Biochemist: The target is an acyltransferase from Cyanophyceae.

Target sequence: MFSKRRSNLDCRRVRRRTLLNLAENVYCGRNVYIGAYQPISIGQNSLIGAYSYLISGNHPFSDIAVPIRLQGYEGSPITIGSDAWLGCQVVVLPGVTIGDGAVIAAGAVVNKNVPAYEVWGGVPAKKSAIEEKFEFEDWFYFNC

Starting minibinder: SKTYKVKDTDGDKYIVTATQEPVGDLVQVVFVVEDENGNTKNYTKKVKAEDGEVSDAILVDMAVTLADAQ

Structure prediction before any mutation:
Amino acid sequence: MFSKRRSNLDCRRVRRRTLLNLAENVYCGRNVYIGAYQPISIGQNSLIGAYSYLISGNHPFSDIAVPIRLQGYEGSPITIGSDAWLGCQVVVLPGVTIGDGAVIAAGAVVNKNVPAYEVWGGVPAKKSAIEEKFEFEDWFYFNC
Amino acid sequence: SKTYKVKDTDGDKYIVTATQEPVGDLVQVVFVVEDENGNTKNYTKKVKAEDGEVSDAILVDMAVTLADAQ
Repeated sequence: MFSKRRSNLDCRRVRRRTLLNLAENVYCGRNVYIGAYQPISIGQNSLIGAYSYLISGNHPFSDIAVPIRLQGYEGSPITIGSDAWLGCQVVVLPGVTIGDGAVIAAGAVVNKNVPAYEVWGGVPAKKSAIEEKFEFEDWFYFNC
Repeated sequence: SKTYKVKDTDGDKYIVTATQEPVGDLVQVVFVVEDENGNTKNYTKKVKAEDGEVSDAILVDMAVTLADAQ
């Protein structure tokens, strides 16, 4: 069971909150941004690390006769399964499905579907753990 | 098992112990998160891992994320 004192989804970030579907026991860390321009769903018990950015759409500009802000929003849904773990500062791009139980390492940019239970990281995210080690004093800091 | 000392953004300290064990085609990792008062909570995660072992880099990443979620 996670503490709720640091979860904050309300802020000045998200449009279309009715397009965001959170199942039970989803934790969203501090300053997570969710741009649900198309539906975004997050399965139960999933954990979204702080400062992560989920965006399911963007403004089109293909019609040069119409100002960008008047062309509406394009994109594709994002689906995050149950028991998924996203580290801090993860970016999830439109149309991505992150499978049940998947782990996304901190700092990753996910632009492709991630199969269930796989561990992905990097920019762009790929199946393979980051191997870089840092010798660290006594403490690991959340600041990523 | 491996033990990590973690501070969250508010400076709260946690000790996270990760123990991993193969379970079928997956690796199960049990995290024990201990706060400054000695209270502990357990968390379990199953993942696919090449070589049957989750790397230290991923374990640290997960431990930091869990500590912040407290």

Structural biologist: Every structure here is a prediction, and every verdict on binding is computed from those structures rather than measured.

Biochemist: What does the binder substitution K41M do?

Structural biologist: It is predicted to be harmless, ranking level with the parent. K41, on strand 4, has no lasting contact with the target. Methionine reaches target M1, but that brings no evident benefit, so the parent stays.

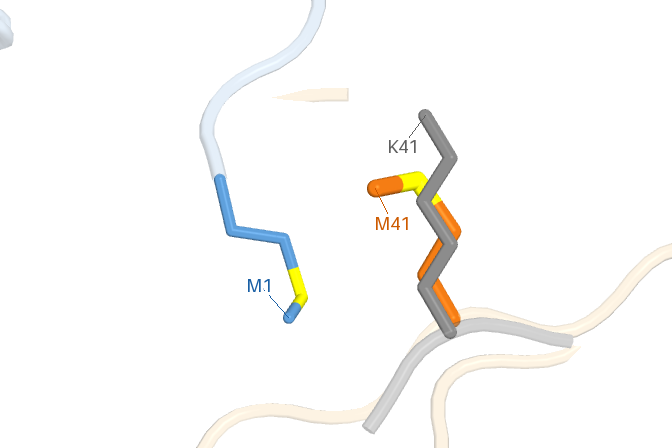
K41M beside target M1, with the old side chain in gray, the new one in orange and target residues in blue. Here and below, any dashes link polar atoms that lie close in one sampled model; the text counts only contacts that most of the models share.

Biochemist: And Y43W, on the same strand?

Structural biologist: Predicted binding is about the same. Neither ring settles against the target, so enlarging it probably buries little extra surface. Tyrosine stays.

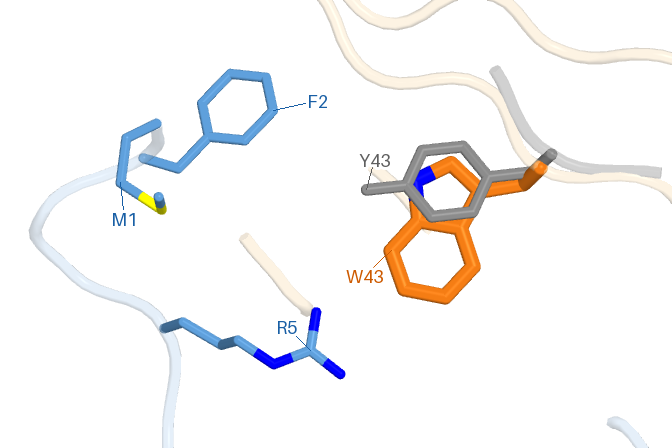
Y43W with target M1, F2 and R5.

Biochemist: How does F31H fare, on strand 3?

Structural biologist: It ranks lower. Phenylalanine grazes target W85, while the smaller, more polar histidine makes no stable contact. Binder L26 also leaves target Y117, and binder D61 leaves target A105. The phenyl ring may help support the binding face.

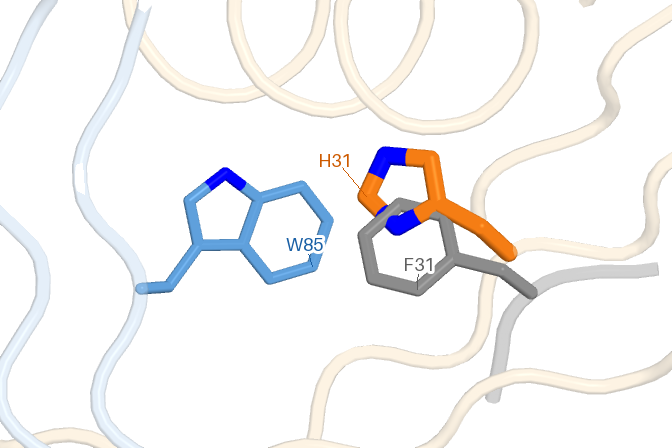
F31H with target W85.

Biochemist: What about A69R, at the end of the helix?

Structural biologist: The ranking hardly moves, so it is not kept. Both alanine and arginine rest against target Y27. Elsewhere, binder E50 gains a salt bridge to target K127, and target R30 switches partners from binder D10 to D68, with no apparent net gain.

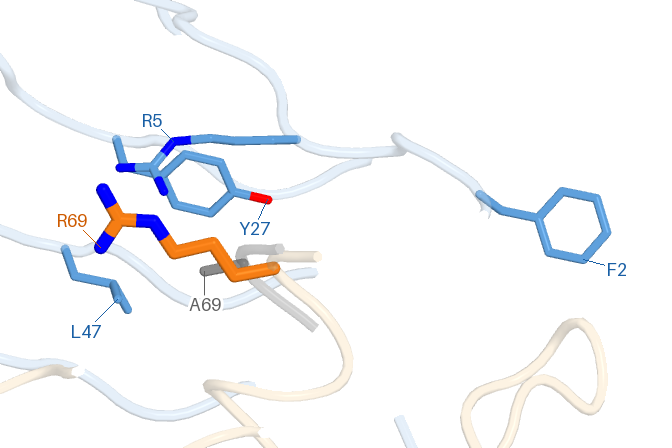
A69R with target F2, R5, Y27 and L47.

Biochemist: Back at binder position 41, what does K41N do?

Structural biologist: This mutant is predicted to bind better and becomes the parent. Neither lysine nor asparagine holds on to the target. Binder K45, along the same strand, now lies against target D83, but the contacts don't explain why asparagine helps when methionine does not.

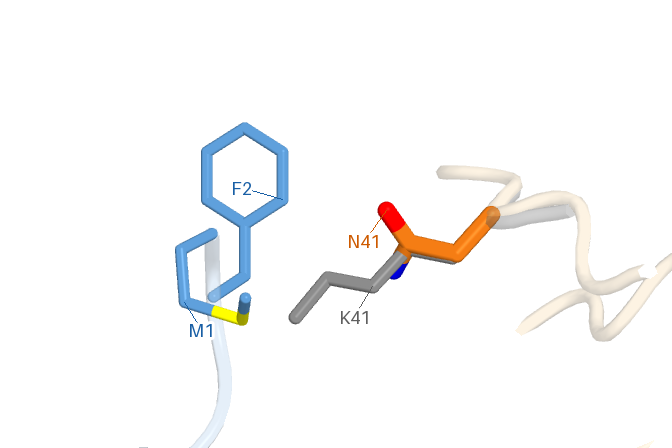
K41N with target M1 and F2.

Biochemist: And K7L, on strand 1?

Structural biologist: It is predicted to be harmful. K7 lies along target W139 and Y141, and its backbone hydrogen-bonds with target F140 and F142. Leucine keeps only the F140 and Y141 contacts. Lysine's long, flexible chain probably spans these rings better than a short, branched one.

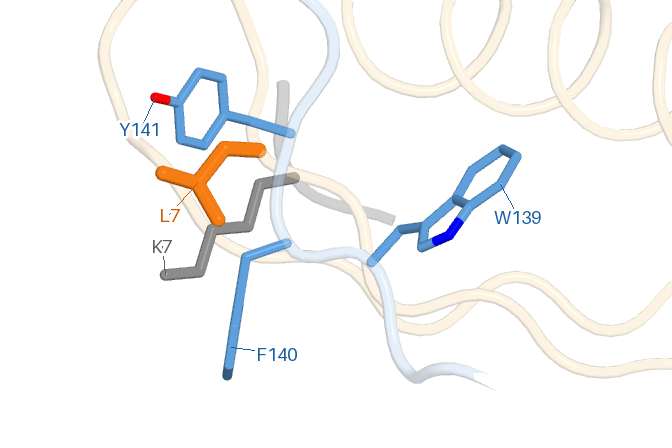
K7L with target W139, F140 and Y141.

Biochemist: What happens with S55Y, in the loop before the helix?

Structural biologist: Predicted binding is weaker. Serine only brushes target I130, whereas tyrosine presses against target I130 and K133. Although some contacts form elsewhere, binder T9 loses its hydrogen bond to target R30, and binder D61 leaves target A105. The bulky ring may nudge the binder out of position.

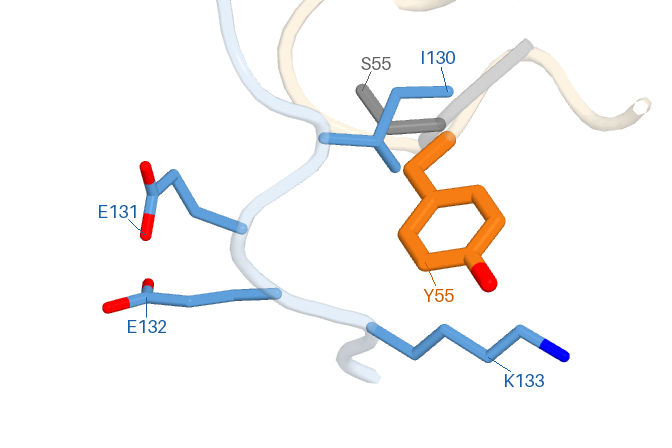
S55Y with target I130, E131, E132 and K133.

Biochemist: How about T65V, within the helix?

Structural biologist: It is expected to enhance affinity, and it is carried forward. Threonine only skims target L86, G87, C88 and F142, while valine nestles against target L47, G49 and G87. Replacing a hydroxyl with a methyl keeps the size and probably suits this nonpolar patch. Binder D68 also gains a hydrogen bond to target Y27.

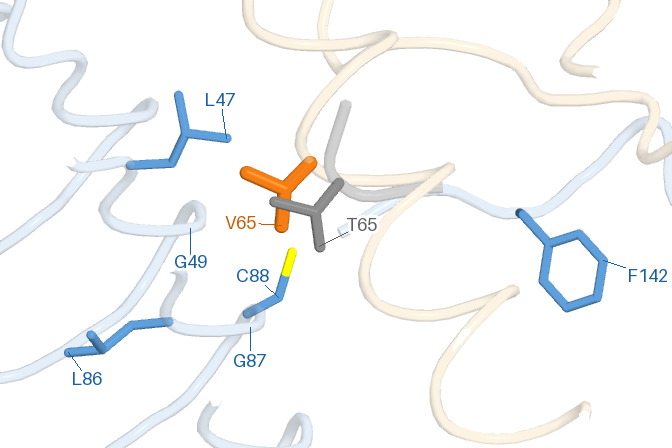
T65V with target L47, G49, L86, G87, C88 and F142.

Biochemist: And D61Y, one turn earlier?

Structural biologist: That mutant ranks below the parent. Aspartate sits against target A106 and hydrogen-bonds to its backbone. Tyrosine gives up both interactions to touch target A105, E132 and F134. The added surface apparently cannot replace that close polar fit.

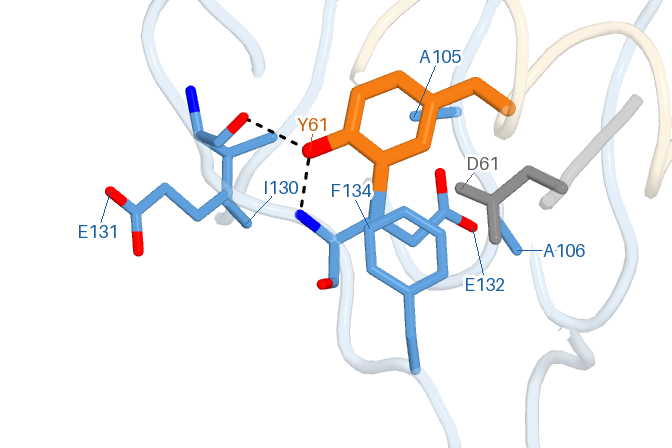
D61Y with target A105, A106, I130, E131, E132 and F134.

Biochemist: What do K13P and P22V do together, both on strand 2?

Structural biologist: Predicted binding is stronger, and the new parent carries both. K13 had no persistent contact, but proline's ring meets target Y141. Position 22 stays clear of the target either way. On strand 1, binder Y4 now meets target F142, while binder K5 touches target Y141 and hydrogen-bonds to the backbone of target D138. Because the substitutions come together, neither can take the credit alone.

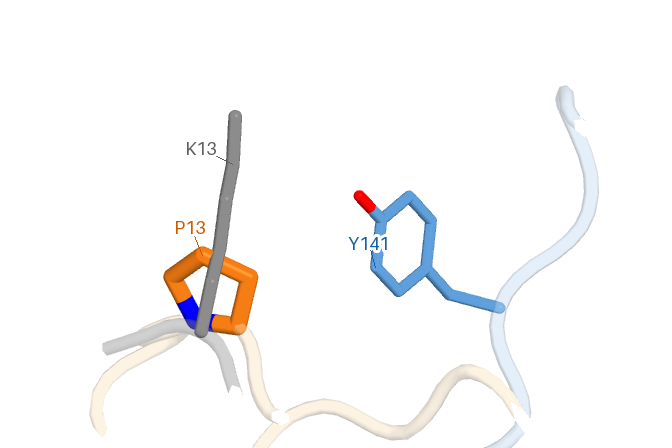
K13P with target Y141.

Biochemist: What about K48Q, in the loop after strand 4?

Structural biologist: It is expected to reduce affinity. Both residues hydrogen-bond with target Y117 backbone to backbone, but only lysine lays its side chain against that residue. Glutamine turns to target E118 and K127, and the new Y4 and K5 contacts partly lapse. Lysine's long hydrocarbon stem may be the better partner for tyrosine.

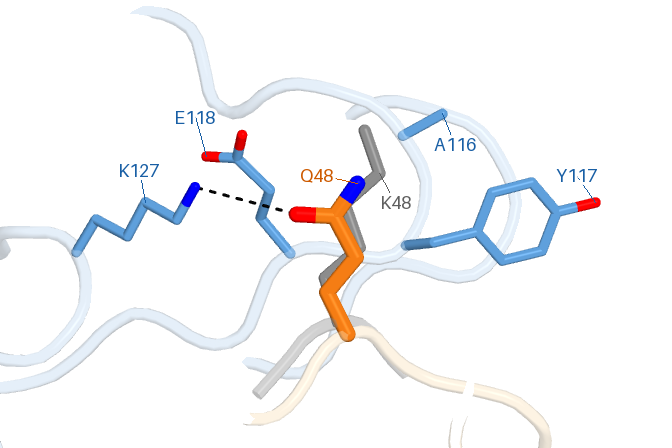
K48Q with target A116, Y117, E118 and K127.

Biochemist: How does D68N fare, late in the helix?

Structural biologist: It is predicted to bind worse. Aspartate hydrogen-bonds to target Y27 through both backbone and side chain, while asparagine keeps only the backbone bond. A neutral amide is probably a poorer acceptor here than a carboxylate. Binder Y4 and K5 lose contacts too.

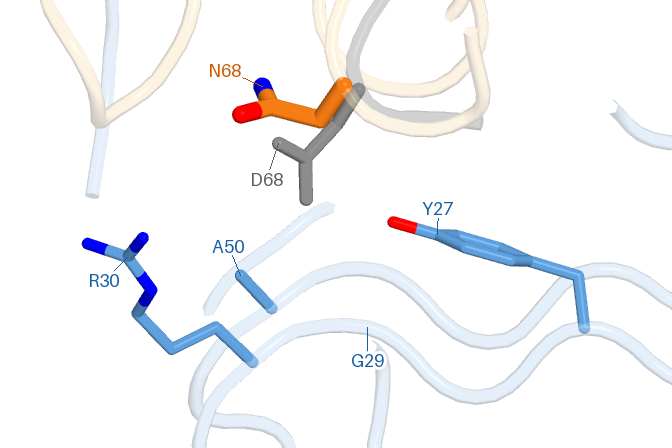
D68N with target Y27, G29, R30 and A50.

Biochemist: And D68E?

Structural biologist: It also ranks lower. The charge is preserved, yet the side-chain bond to target Y27 disappears again, along with Y4 and K5 contacts. Taken with asparagine, this suggests that both charge and length matter.

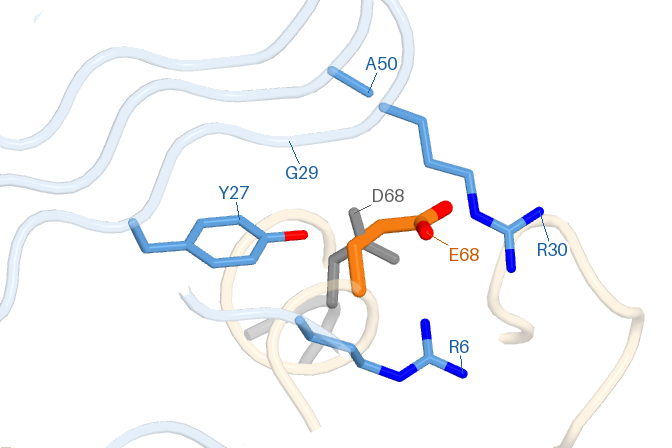
D68E with target R6, Y27, G29, R30 and A50.

Biochemist: What does D8Q do, on strand 1?

Structural biologist: Predicted binding is much weaker. D8 forms a salt bridge with target K4, which neutral glutamine cannot make, and the new side chain merely grazes target R6, F142 and N143. Binder T9 also loses its backbone hydrogen bond to target R30. The charge pair plausibly anchors this whole stretch.

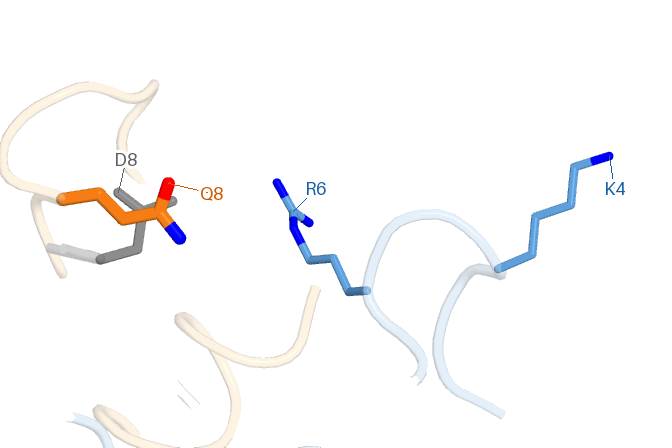
D8Q with target K4 and R6.

Biochemist: How about P13M with D56E?

Structural biologist: The pair is predicted to be harmful. Methionine retains proline's contact with target Y141. In the helix, D56 lies against target K133 and F134 and hydrogen-bonds to the F134 backbone, whereas the longer glutamate touches target F136 instead. That lost bond is a plausible cause, though neither substitution is tested alone.

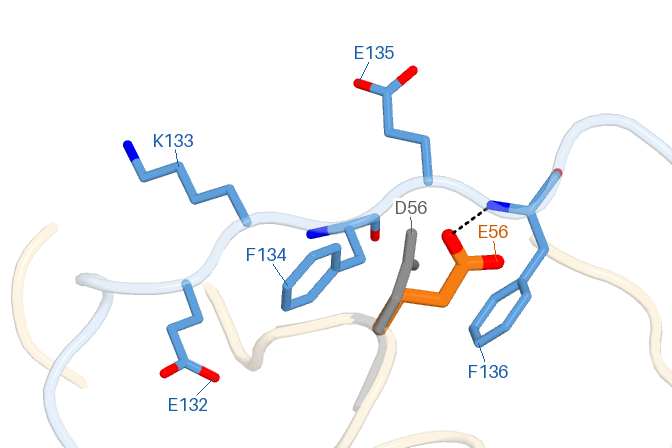
D56E with target E132, K133, F134, E135 and F136.

Biochemist: And D8E with K48A?

Structural biologist: This mutant ranks far lower. Glutamate abandons target K4 for a salt bridge with target R30 and a contact with target F142. Alanine keeps the backbone bond to target Y117 but loses the side-chain contact. Strand 1 also shifts, with binder Y4 moving from target F142 to F140. Both local losses echo the earlier glutamine mutants, so either could contribute.

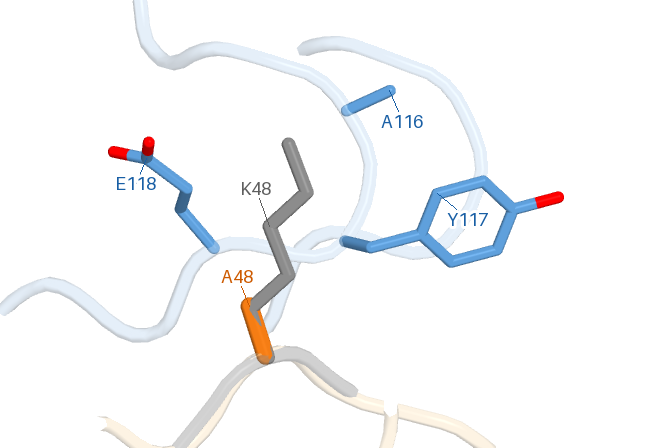
K48A with target A116, Y117 and E118.

Biochemist: What happens with T9S and D61S?

Structural biologist: Together they are expected to reduce affinity sharply. In the loop after strand 1, serine keeps threonine's backbone bond to target R30 but no longer nestles against target R30 and C144. S61 still hydrogen-bonds to target A106 but loses the snug fit against it. Strand 1 shifts toward target F140 again. Both serines may be too small, but their effects can't be separated.

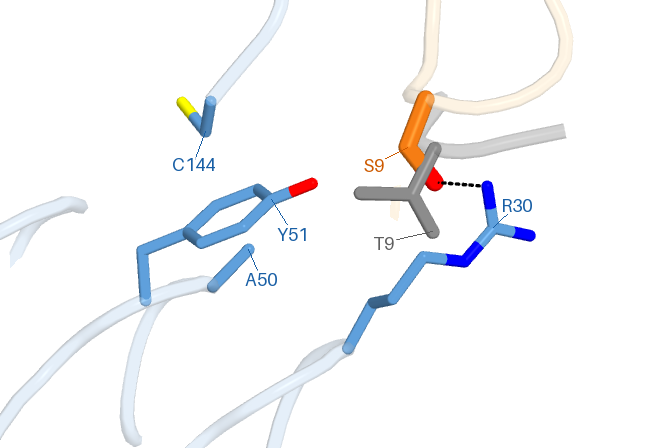
T9S with target R30, A50, Y51 and C144.

Biochemist: And K5R with D68L?

Structural biologist: That mutant is predicted to bind far worse. On strand 1, arginine pairs its backbone with target F140 rather than F142, and loses lysine's hydrogen bond to target D138 and contact with target Y141. Leucine touches target F142 and C144 but cannot make aspartate's side-chain bond to target Y27. Either substitution could be responsible.

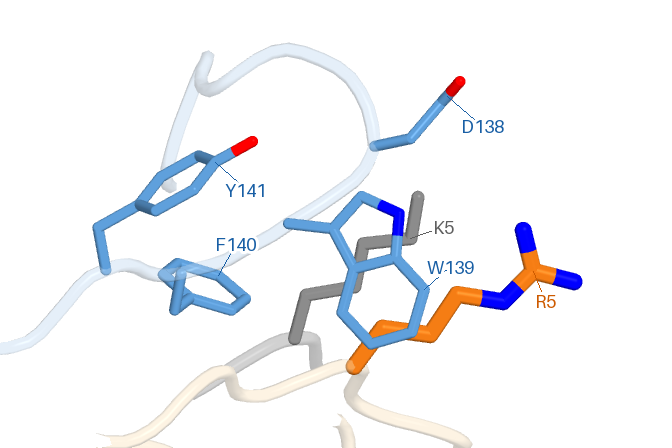
K5R with target D138, W139, F140 and Y141.

Biochemist: Which design comes out best overall?

Structural biologist: The parent carrying K13P, P22V, K41N and T65V. It ranks far above the start, and its interface is predicted with confidence.

Final sequence: SKTYKVKDTDGDPYIVTATQEVVGDLVQVVFVVEDENGNTNNYTKKVKAEDGEVSDAILVDMAVVLADAQ

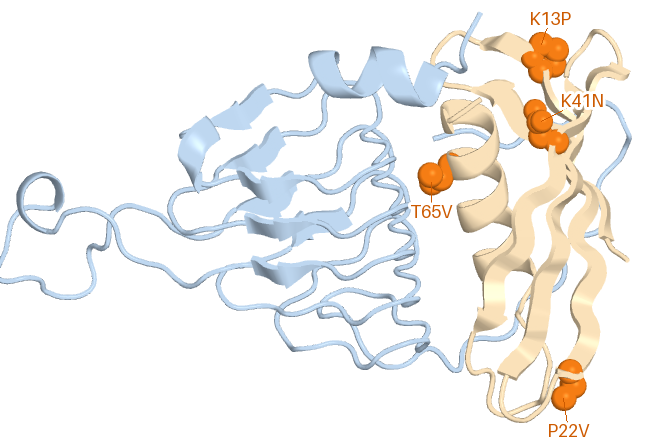
The final complex, with the target in pale blue, the binder in pale orange and side chains that differ from the start as orange spheres.

Biochemist: So what does this target want from a binder?

Structural biologist: The predictions favor a strand that pairs with the target's aromatic tail around Y141 and F142, with long, unbranched lysines at binder positions 5 and 7. Just beyond, they favor a short acid, D8, facing target K4, and T9 against target R30.

Along the helix, they favor a small nonpolar side chain at 65 for the patch around target L47, and aspartates at 56, 61 and 68 to hydrogen-bond with target F134, A106 and Y27. Binder F31 and K48 suit target W85 and Y117. Binder K45, M62 and L66 also cover W85, though they are untested. N41 is favored for unclear reasons, and P13 and V22 only as a pair.

The predictions argue against bulky rings at 55 and 61, against lengthening or neutralizing the aspartates at 8 and 68, and against shorter side chains at 7 and 48. Touching more of the target appears to be no help when it costs a well-placed hydrogen bond.